The target was a carboxymuconolactone decarboxylase family protein from Alphaproteobacteria.

Target sequence: MFDMKNLDRLKKLGEYAPESMSAFWAFDKSVFADGALTVQQKQLMAVAVALTTQCPYCIELHPKAARAAGANDMQLAEAALVSAAIRAGWIRYPRYPPVRERKMKVAVDLI

Starting minibinder sequence: SDDDEEEYLEMLDQIMAIAFILEIAAKFMLSSGSSNKKQLQEIIDQAREVEDTAEDMIENVDGDDDDGLSPLVDALQNILERLKEILKSS

In silico complex, binder last:
Amino acid sequence: MFDMKNLDRLKKLGEYAPESMSAFWAFDKSVFADGALTVQQKQLMAVAVALTTQCPYCIELHPKAARAAGANDMQLAEAALVSAAIRAGWIRYPRYPPVRERKMKVAVDLI
Amino acid sequence: SDDDEEEYLEMLDQIMAIAFILEIAAKFMLSSGSSNKKQLQEIIDQAREVEDTAEDMIENVDGDDDDGLSPLVDALQNILERLKEILKSS
Repeated sequence: MFDMKNLDRLKKLGEYAPESMSAFWAFDKSVFADGALTVQQKQLMAVAVALTTQCPYCIELHPKAARAAGANDMQLAEAALVSAAIRAGWIRYPRYPPVRERKMKVAVDLI
Repeated sequence: SDDDEEEYLEMLDQIMAIAFILEIAAKFMLSSGSSNKKQLQEIIDQAREVEDTAEDMIENVDGDDDDGLSPLVDALQNILERLKEILKSS
């Protein structure tokens, strides 16, 4: 199972563990295949996720893949706007950590 | 203190990321052959100005200026409203 807290270690392992990197690419290919959602739908979702996470490679890759699957530029623009809307929620409520300090700060402002 | 400065810097990072995303959205609309080319280019330029301003504020942080963020947030909201109007007219 992929463990996110070891992500930096996995990046370094990519230089020395090509079989593991090949498995990650096979997983990626499987995820983006036609299923309950079409390839086009999945790639448009990936554009929004890529922009939201600010992954430079993903931002280059997924618009190309979405176009290859028949998406047009207005659909890409709307996917980007979805990303902007989600990131804007972070400006309004800049963290929802365990919870307590942020909620108290907001509550003080309302009083 | 350091918690307030870190929150301020995090908000600037979010503003910079949103401005970049809106720039990309406007570029997608521009590449669609929109009749709003001049307005879209103005929006792209405005978004870049927000990105640059936020980056400069991050590099020159003094830690306590929450008032400096409101003009940037207002600019982002204005960009978003302009893009939404172009979508409606398309």

All structures and binding effects described here were predicted by computation rather than measured in a laboratory.

## Candidate 1: Phe28 and Ser31

With asparagine in place of Phe28 and histidine in place of Ser31, both in helix 1, the binder was predicted to bind more weakly than the starting design, which remained the incumbent (the best design so far). Phe28 had nestled among the target's Pro63, Leu76, Ala77 and Ala80, while Ser31 had hydrogen-bonded to its Asp73. The new complex could not be modelled reliably. A small polar amide was probably a poor match for that nonpolar patch, but either substitution could have been responsible.

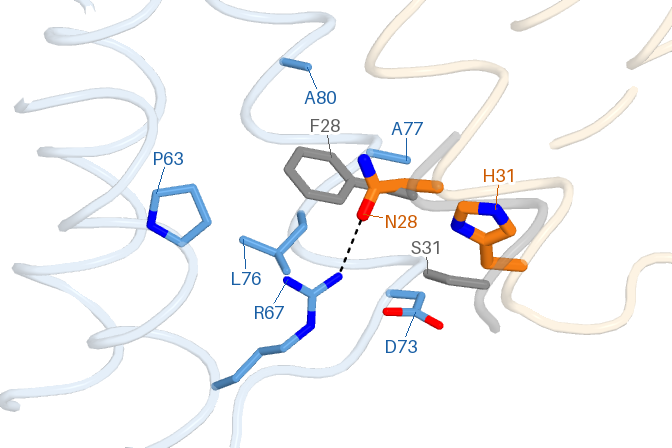
Asparagine and histidine in place of Phe28 and Ser31 near target Pro63, Asp73 and Leu76, with old side chains gray, new ones orange and target residues blue. Only one of the repeated predictions is pictured each time, with dashes for its possible hydrogen bonds; a bond that most other predictions lack is treated as absent in the text.

## Candidate 2: Met11

Glutamine in place of Met11, in helix 1, gave tighter predicted binding and a new incumbent. Methionine had only grazed target Ile91, whereas glutamine lay against target Trp90. An amide can rest on an aromatic ring while staying partly hydrated, which may have outweighed the loss of contacts from binder Leu83 and Leu87 to target Leu81 and Glu78.

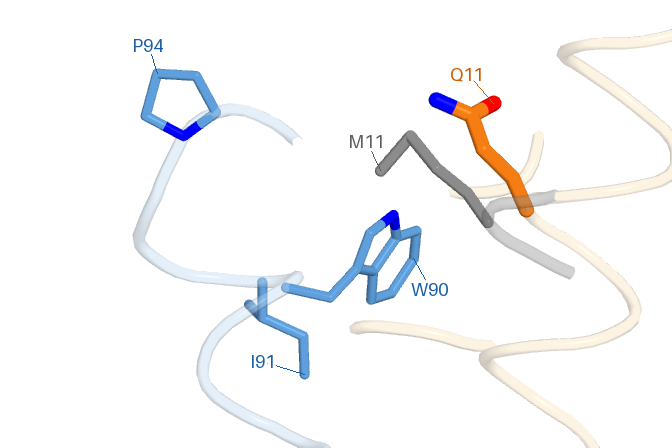
Glutamine in place of Met11, with target Trp90, Ile91 and Pro94.

## Candidate 3: Phe20 and Leu80

This candidate carried leucine in place of Phe20 in helix 1 and valine in place of Leu80 in helix 3. It was predicted to bind far more weakly and was dropped. Phe20 had only brushed the target's Leu51, Gln54 and Ile59, and Leu80 its Ala88. Such light contacts did not explain so large a loss, and there was no trustworthy new structure to inspect.

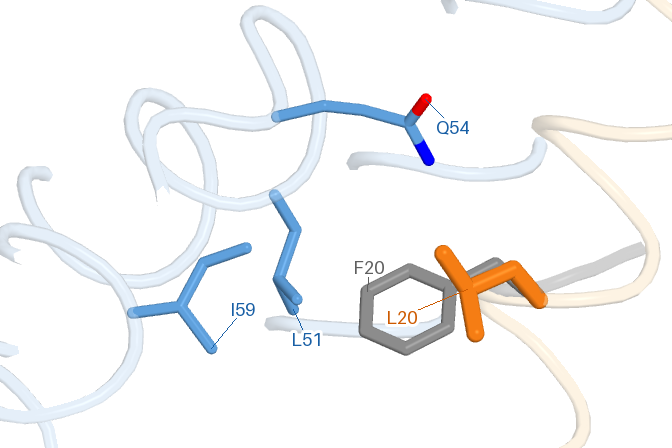
Leucine in place of Phe20, with target Leu51, Gln54 and Ile59.

## Candidate 4: Asp52

Arginine in place of Asp52, in helix 2, left predicted binding about the same, and the incumbent stayed. Neither side chain made lasting contact with the target, which probably explains why even a charge reversal mattered little.

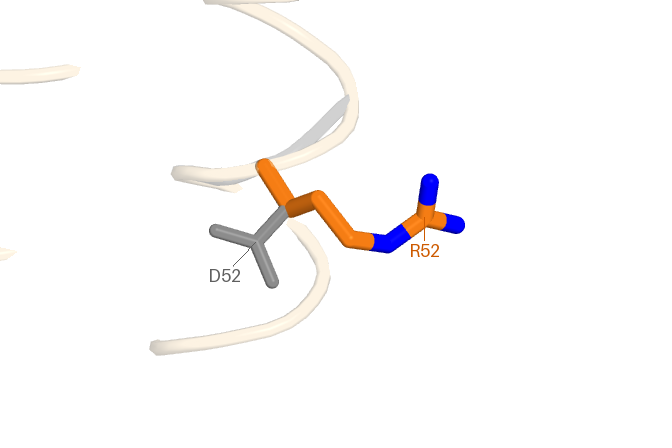
Arginine in place of Asp52, with the old binder overlaid on the new pose.

## Candidate 5: Glu10, Phe28 and Leu83

Helix 1 received alanine in place of Glu10 and leucine in place of Phe28, and helix 3 glycine in place of Leu83. Predicted binding weakened, so none was kept. Leu28 still reached target Leu76 and Ala77 but fell short of Pro63 and Ala80. Gly83 gave up a faint contact with target Leu81, and position 10 was uninvolved throughout. Elsewhere, binder Val73, Leu76 and Gln77 met the target's Trp90 or Ile91, while binder Ile24 left its Leu51. Poorer filling at position 28 and glycine's tendency to loosen helices were both plausible causes.

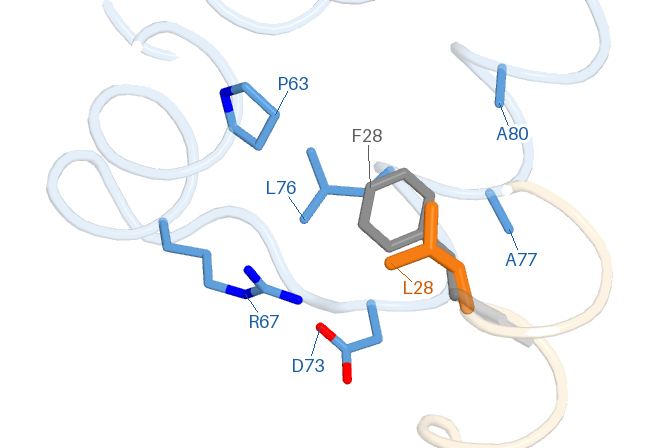
Leucine in place of Phe28, with target Pro63, Leu76, Ala77 and Ala80.

## Candidate 6: Ala17

With phenylalanine in place of Ala17, in helix 1, the binder was predicted to bind more weakly, and the incumbent stood. The ring kept alanine's contact with target Gln54 and added target Leu51. An extra contact need not be favorable: the rigid ring may have crowded this site, though the contacts alone did not show that.

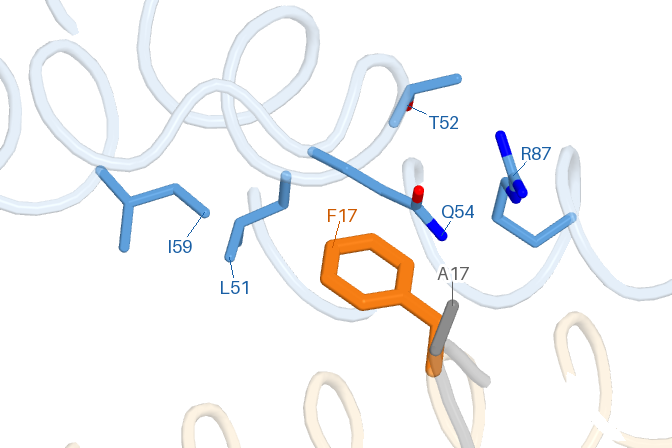
Phenylalanine in place of Ala17, with target Leu51, Gln54 and Arg87.

## Candidate 7: Phe28

A candidate with tryptophan in place of Phe28 was predicted to bind more tightly and became the incumbent. The larger ring retained target Pro63, Leu76, Ala77 and Ala80 and extended to Val47. Meanwhile, binder Ala17 gained target Arg87, and binder Ile24 lost target Leu51. Fuller occupation of a hydrophobic pocket was the likely benefit, consistent with the poorer showing of the candidates carrying the smaller asparagine or leucine here.

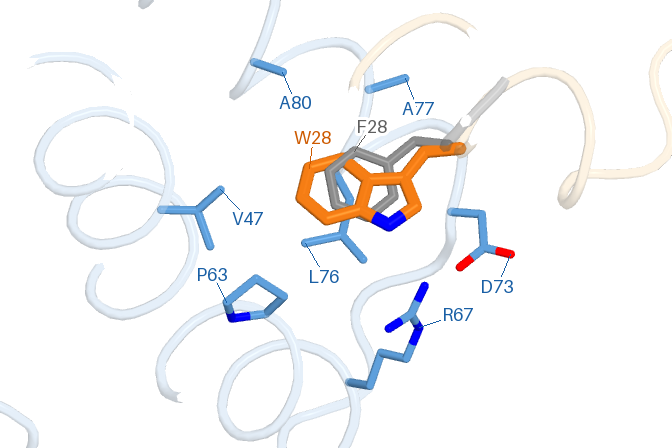
Tryptophan in place of Phe28, with target Val47, Pro63, Leu76, Ala77 and Ala80.

## Candidate 8: Gln11 and Ile21

Tyrosine in place of both Gln11 and Ile21, in helix 1, made predicted binding much weaker, and both were discarded. Tyr11 lost target Trp90 and merely skimmed Ile91. Ile21 had sat among target Leu51, Ala80, Ser83, Ala84 and Arg87; Tyr21 lost Ala80 but hydrogen-bonded to Arg87 and the Leu51 backbone. Nearby, binder Ala17 parted from target Gln54. The new hydrogen bonds perhaps could not repay the added bulk or the lost Trp90 contact, but the two substitutions could not be judged separately.

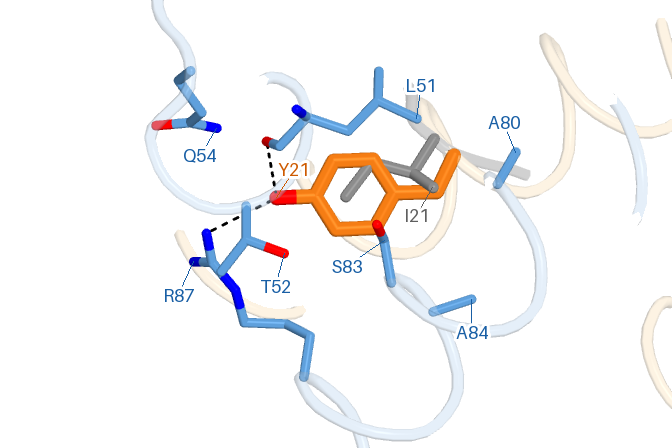
Tyrosine in place of Ile21, with target Leu51, Ala80, Ala84 and Arg87.

## Candidate 9: Gln11, Ala25 and Leu83

Arginine in place of Gln11, leucine in place of Ala25 and phenylalanine in place of Leu83 came together. The candidate was predicted to bind far more weakly and was set aside. Gln11 had rested on target Trp90, and Ala25, in helix 1, on target Leu81, which binder Leu83 also touched lightly. No dependable binding geometry emerged. Crowding around Leu81, or repulsion between Arg11 and the target's arginines, could only be conjectured.

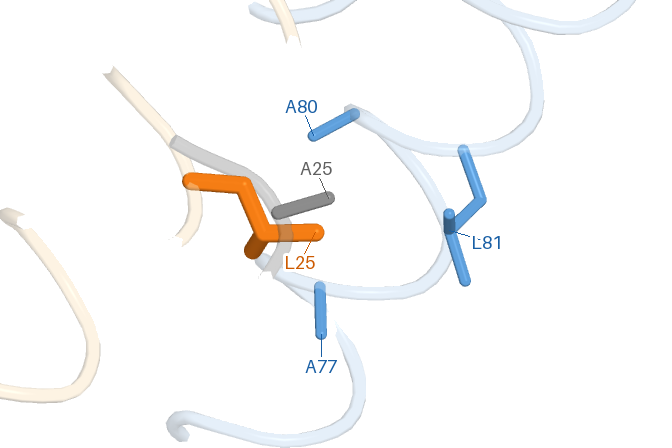
Leucine in place of Ala25, with target Ala77, Ala80 and Leu81.

## Candidate 10: Gln77

Valine in place of Gln77, in helix 3, made no appreciable difference to predicted binding and was not adopted. A marginal contact with target Ile91 disappeared, while binder Ile18 picked up target Trp90. Position 77 seemed to contribute little.

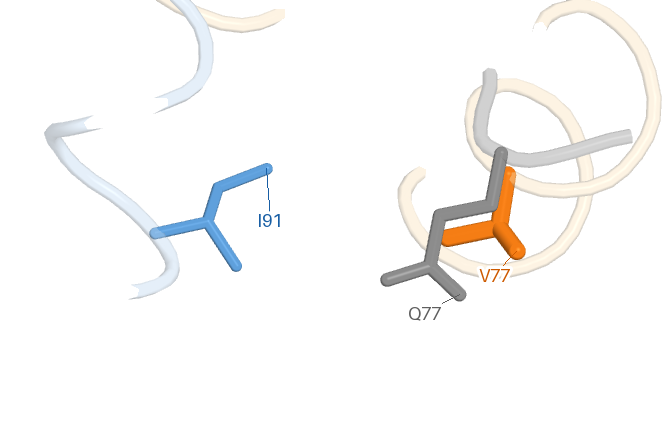
Valine in place of Gln77, with target Ile91.

## Candidate 11: Met29

With arginine in place of Met29, in helix 1, predicted binding fell sharply, so methionine stayed. It had spanned target Met74 and Ala77, whereas arginine held only Met74. The binder also shifted: its Ser32 lost Met74, its Ser90 gained that residue, and its Trp28 reached target Leu51. Placing a charge against a nonpolar surface is costly, which may have driven the rearrangement.

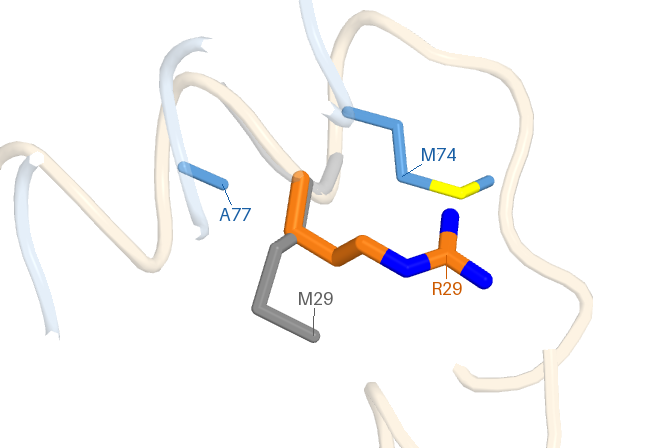
Arginine in place of Met29, with target Met74 and Ala77.

## Candidate 12: Phe20 and Leu80

Alanine in place of Phe20, with valine in place of Leu80, produced a candidate predicted to bind more weakly, and the incumbent held. Alanine lost the ring's light contacts with target Leu51, Gln54 and Ile59, while position 80 had no persistent partner before or after. The binder moved, separating its Ala17 from target Gln54 and Arg87, and its Ile21 from Arg87. Phe20 may have helped seat the helix, but both candidates that replaced it also carried Val80, leaving the cause unresolved.

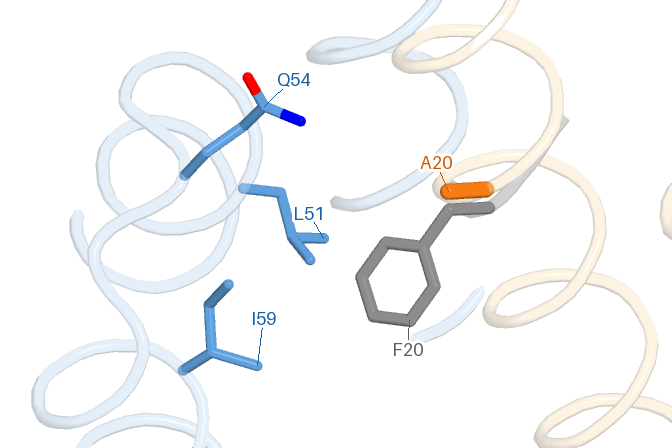
Alanine in place of Phe20, with target Leu51, Gln54 and Ile59.

## Candidate 13: Ser90

Glutamate in place of Ser90, in the binder's terminal loop, left predicted affinity essentially unchanged and was not kept. Unlike serine, glutamate settled against target Met74, but a contact from a presumably mobile chain end may have been worth little.

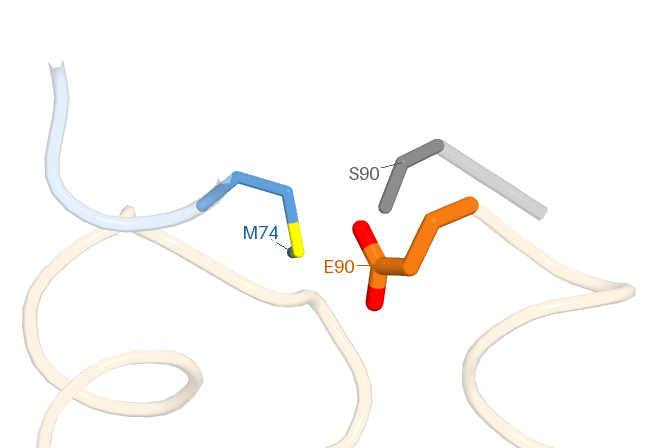
Glutamate in place of Ser90, with target Met74.

## Candidate 14: Ser32

Given methionine in place of Ser32, in helix 1, the binder was predicted to bind more weakly, and serine was retained. Methionine added target Asn72 to serine's partners, Asp73 and Met74. Binder Ala25 and Trp28 also gained contacts, but Ile21 lost target Arg87. The long side chain may have disturbed how the rest of the helix lay.

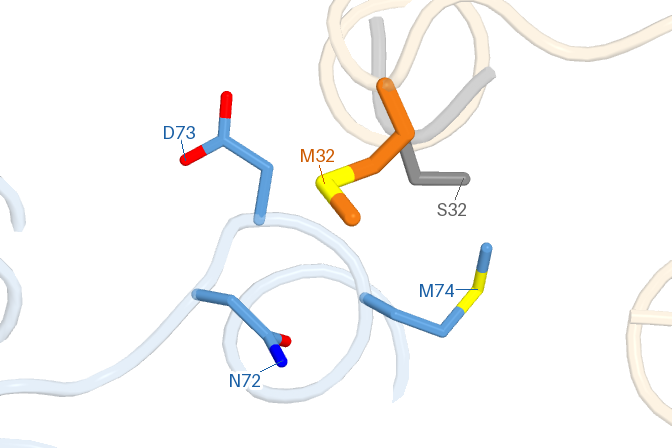
Methionine in place of Ser32, with target Asn72, Asp73 and Met74.

## Candidate 15: Ser32 and Ser90

This candidate combined alanine in place of Ser32 with methionine in place of Ser90. It was predicted to bind about as tightly as the incumbent, which stayed. Ala32 preserved the contacts with target Asp73 and Met74, Met90 reached Met74, and binder Met29 lost target Ala77. The result fitted the idea that position 32 accepted small side chains.

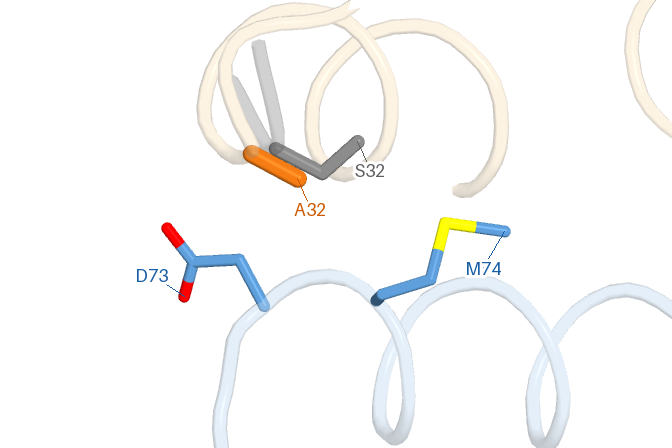
Alanine in place of Ser32, with target Asp73 and Met74.

## Candidate 16: Gln14, Leu80 and Lys84

Aspartate in place of Gln14 in helix 1 accompanied methionine in place of Leu80 and arginine in place of Lys84 in helix 3. Predicted binding tightened, and all three passed into the incumbent. Gln14 had hydrogen-bonded to target Arg87 and leaned on Trp90. Asp14 formed salt bridges with target Arg87 and Arg95 and added a hydrogen bond to the Trp90 contact. Met80 just reached target Ala84 and Ala88, position 84 of the binder stayed uninvolved, and binder Ala17 lost Arg87. Charge pairing was the most plausible benefit, although no candidate isolated it.

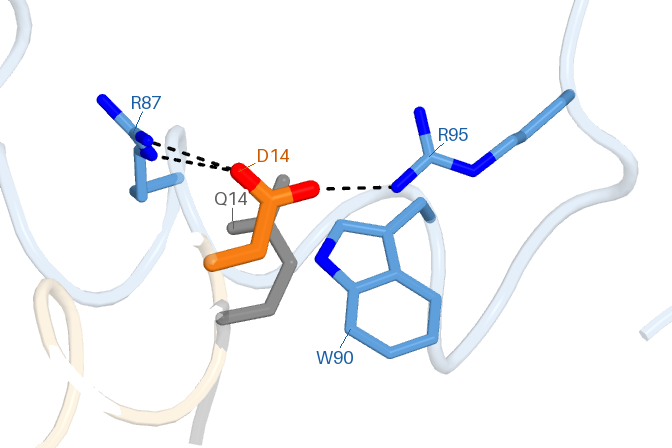
Aspartate in place of Gln14, with target Arg87, Trp90 and Arg95.

## Candidate 17: Ala17

With isoleucine in place of Ala17, predicted binding hardly changed, so alanine remained. Isoleucine kept target Gln54 and added Arg87, while binder Phe20 closed onto Gln54. The site apparently accommodated a medium aliphatic side chain better than the earlier aromatic ring, without rewarding it.

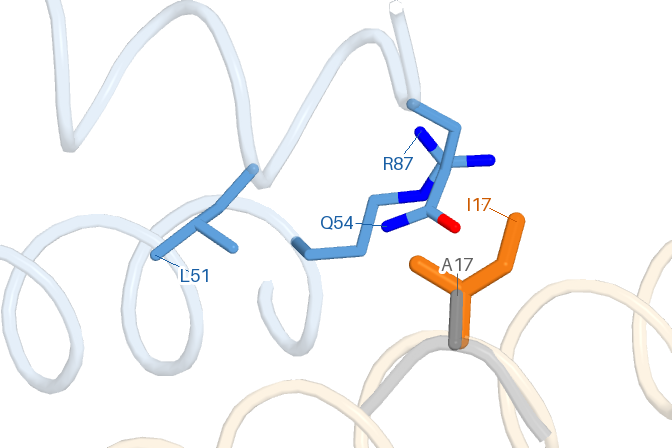
Isoleucine in place of Ala17, with target Leu51, Gln54 and Arg87.

## Candidate 18: Ile18 and Ser32

Threonine in place of Ile18 and alanine in place of Ser32, both in helix 1, gave a candidate predicted to bind more tightly, and it became the incumbent. Ile18 had touched target Arg87 and Ala88, whereas threonine touched only Ala88. Ala32 kept target Asp73 and Met74. Binder Ala17 regained Arg87, and Gln11 lost target Trp90. A smaller, more polar neighbor may have suited the charged Arg87. Ala32's earlier appearance in a neutral candidate also pointed toward Thr18, but neither was tested alone.

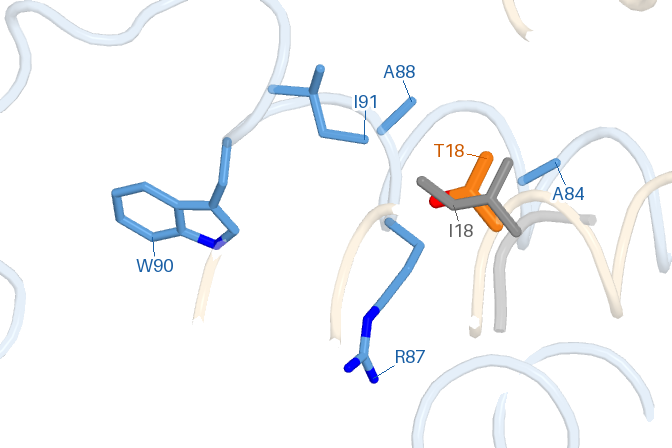
Threonine in place of Ile18, with target Ala84, Arg87 and Ala88.

## The resulting design

Candidate 18 was the best overall and was predicted to bind far more tightly than the starting design, with a confidently modelled interface. Its new residues were Gln11, Asp14, Thr18, Trp28, Ala32, Met80 and Arg84.

Final sequence: SDDDEEEYLEQLDDIMATAFILEIAAKWMLSAGSSNKKQLQEIIDQAREVEDTAEDMIENVDGDDDDGLSPLVDALQNIMERLREILKSS

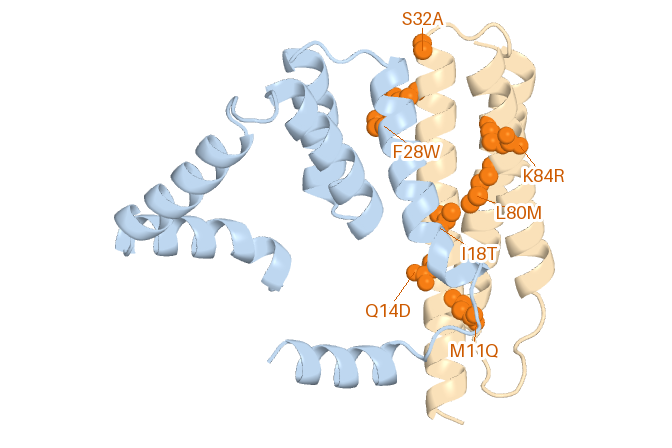
The whole final complex, with the target pale blue, the binder pale orange and side chains that differ from the start as orange spheres.

## What the predictions favored

Helix 1 of the binder carried the interface, supported by Met80 and Leu87 of helix 3 against target Ala88 and Leu81. At one end, the predictions favored polar and acidic side chains: glutamine over methionine at position 11 and, within combined substitutions, aspartate at 14 and threonine at 18. In the final model, binder Asp13 and Asp14 both formed salt bridges with target Arg87.

In the middle, the favored designs kept a compact nonpolar face, with alanine or isoleucine at 17, Phe20 beside target Gln54, Ile21 between target Leu51 and Ala84, and Ala25 against target Ala80 and Leu81. At the far end, the predictions favored a large aromatic at 28, best of all tryptophan in the pocket by target Val47 and Pro63, along with nonpolar methionine at 29 and a small residue at 32. Binder Ser31 kept its hydrogen bond to target Asp73.

The predictions argued directly against phenylalanine at 17, arginine at 29 and methionine at 32. Less certainly, because those substitutions came in groups, they argued against shrinking 20 or 28 and enlarging 21 or 25. Matching each site's size and polarity appeared to matter more than adding contacts.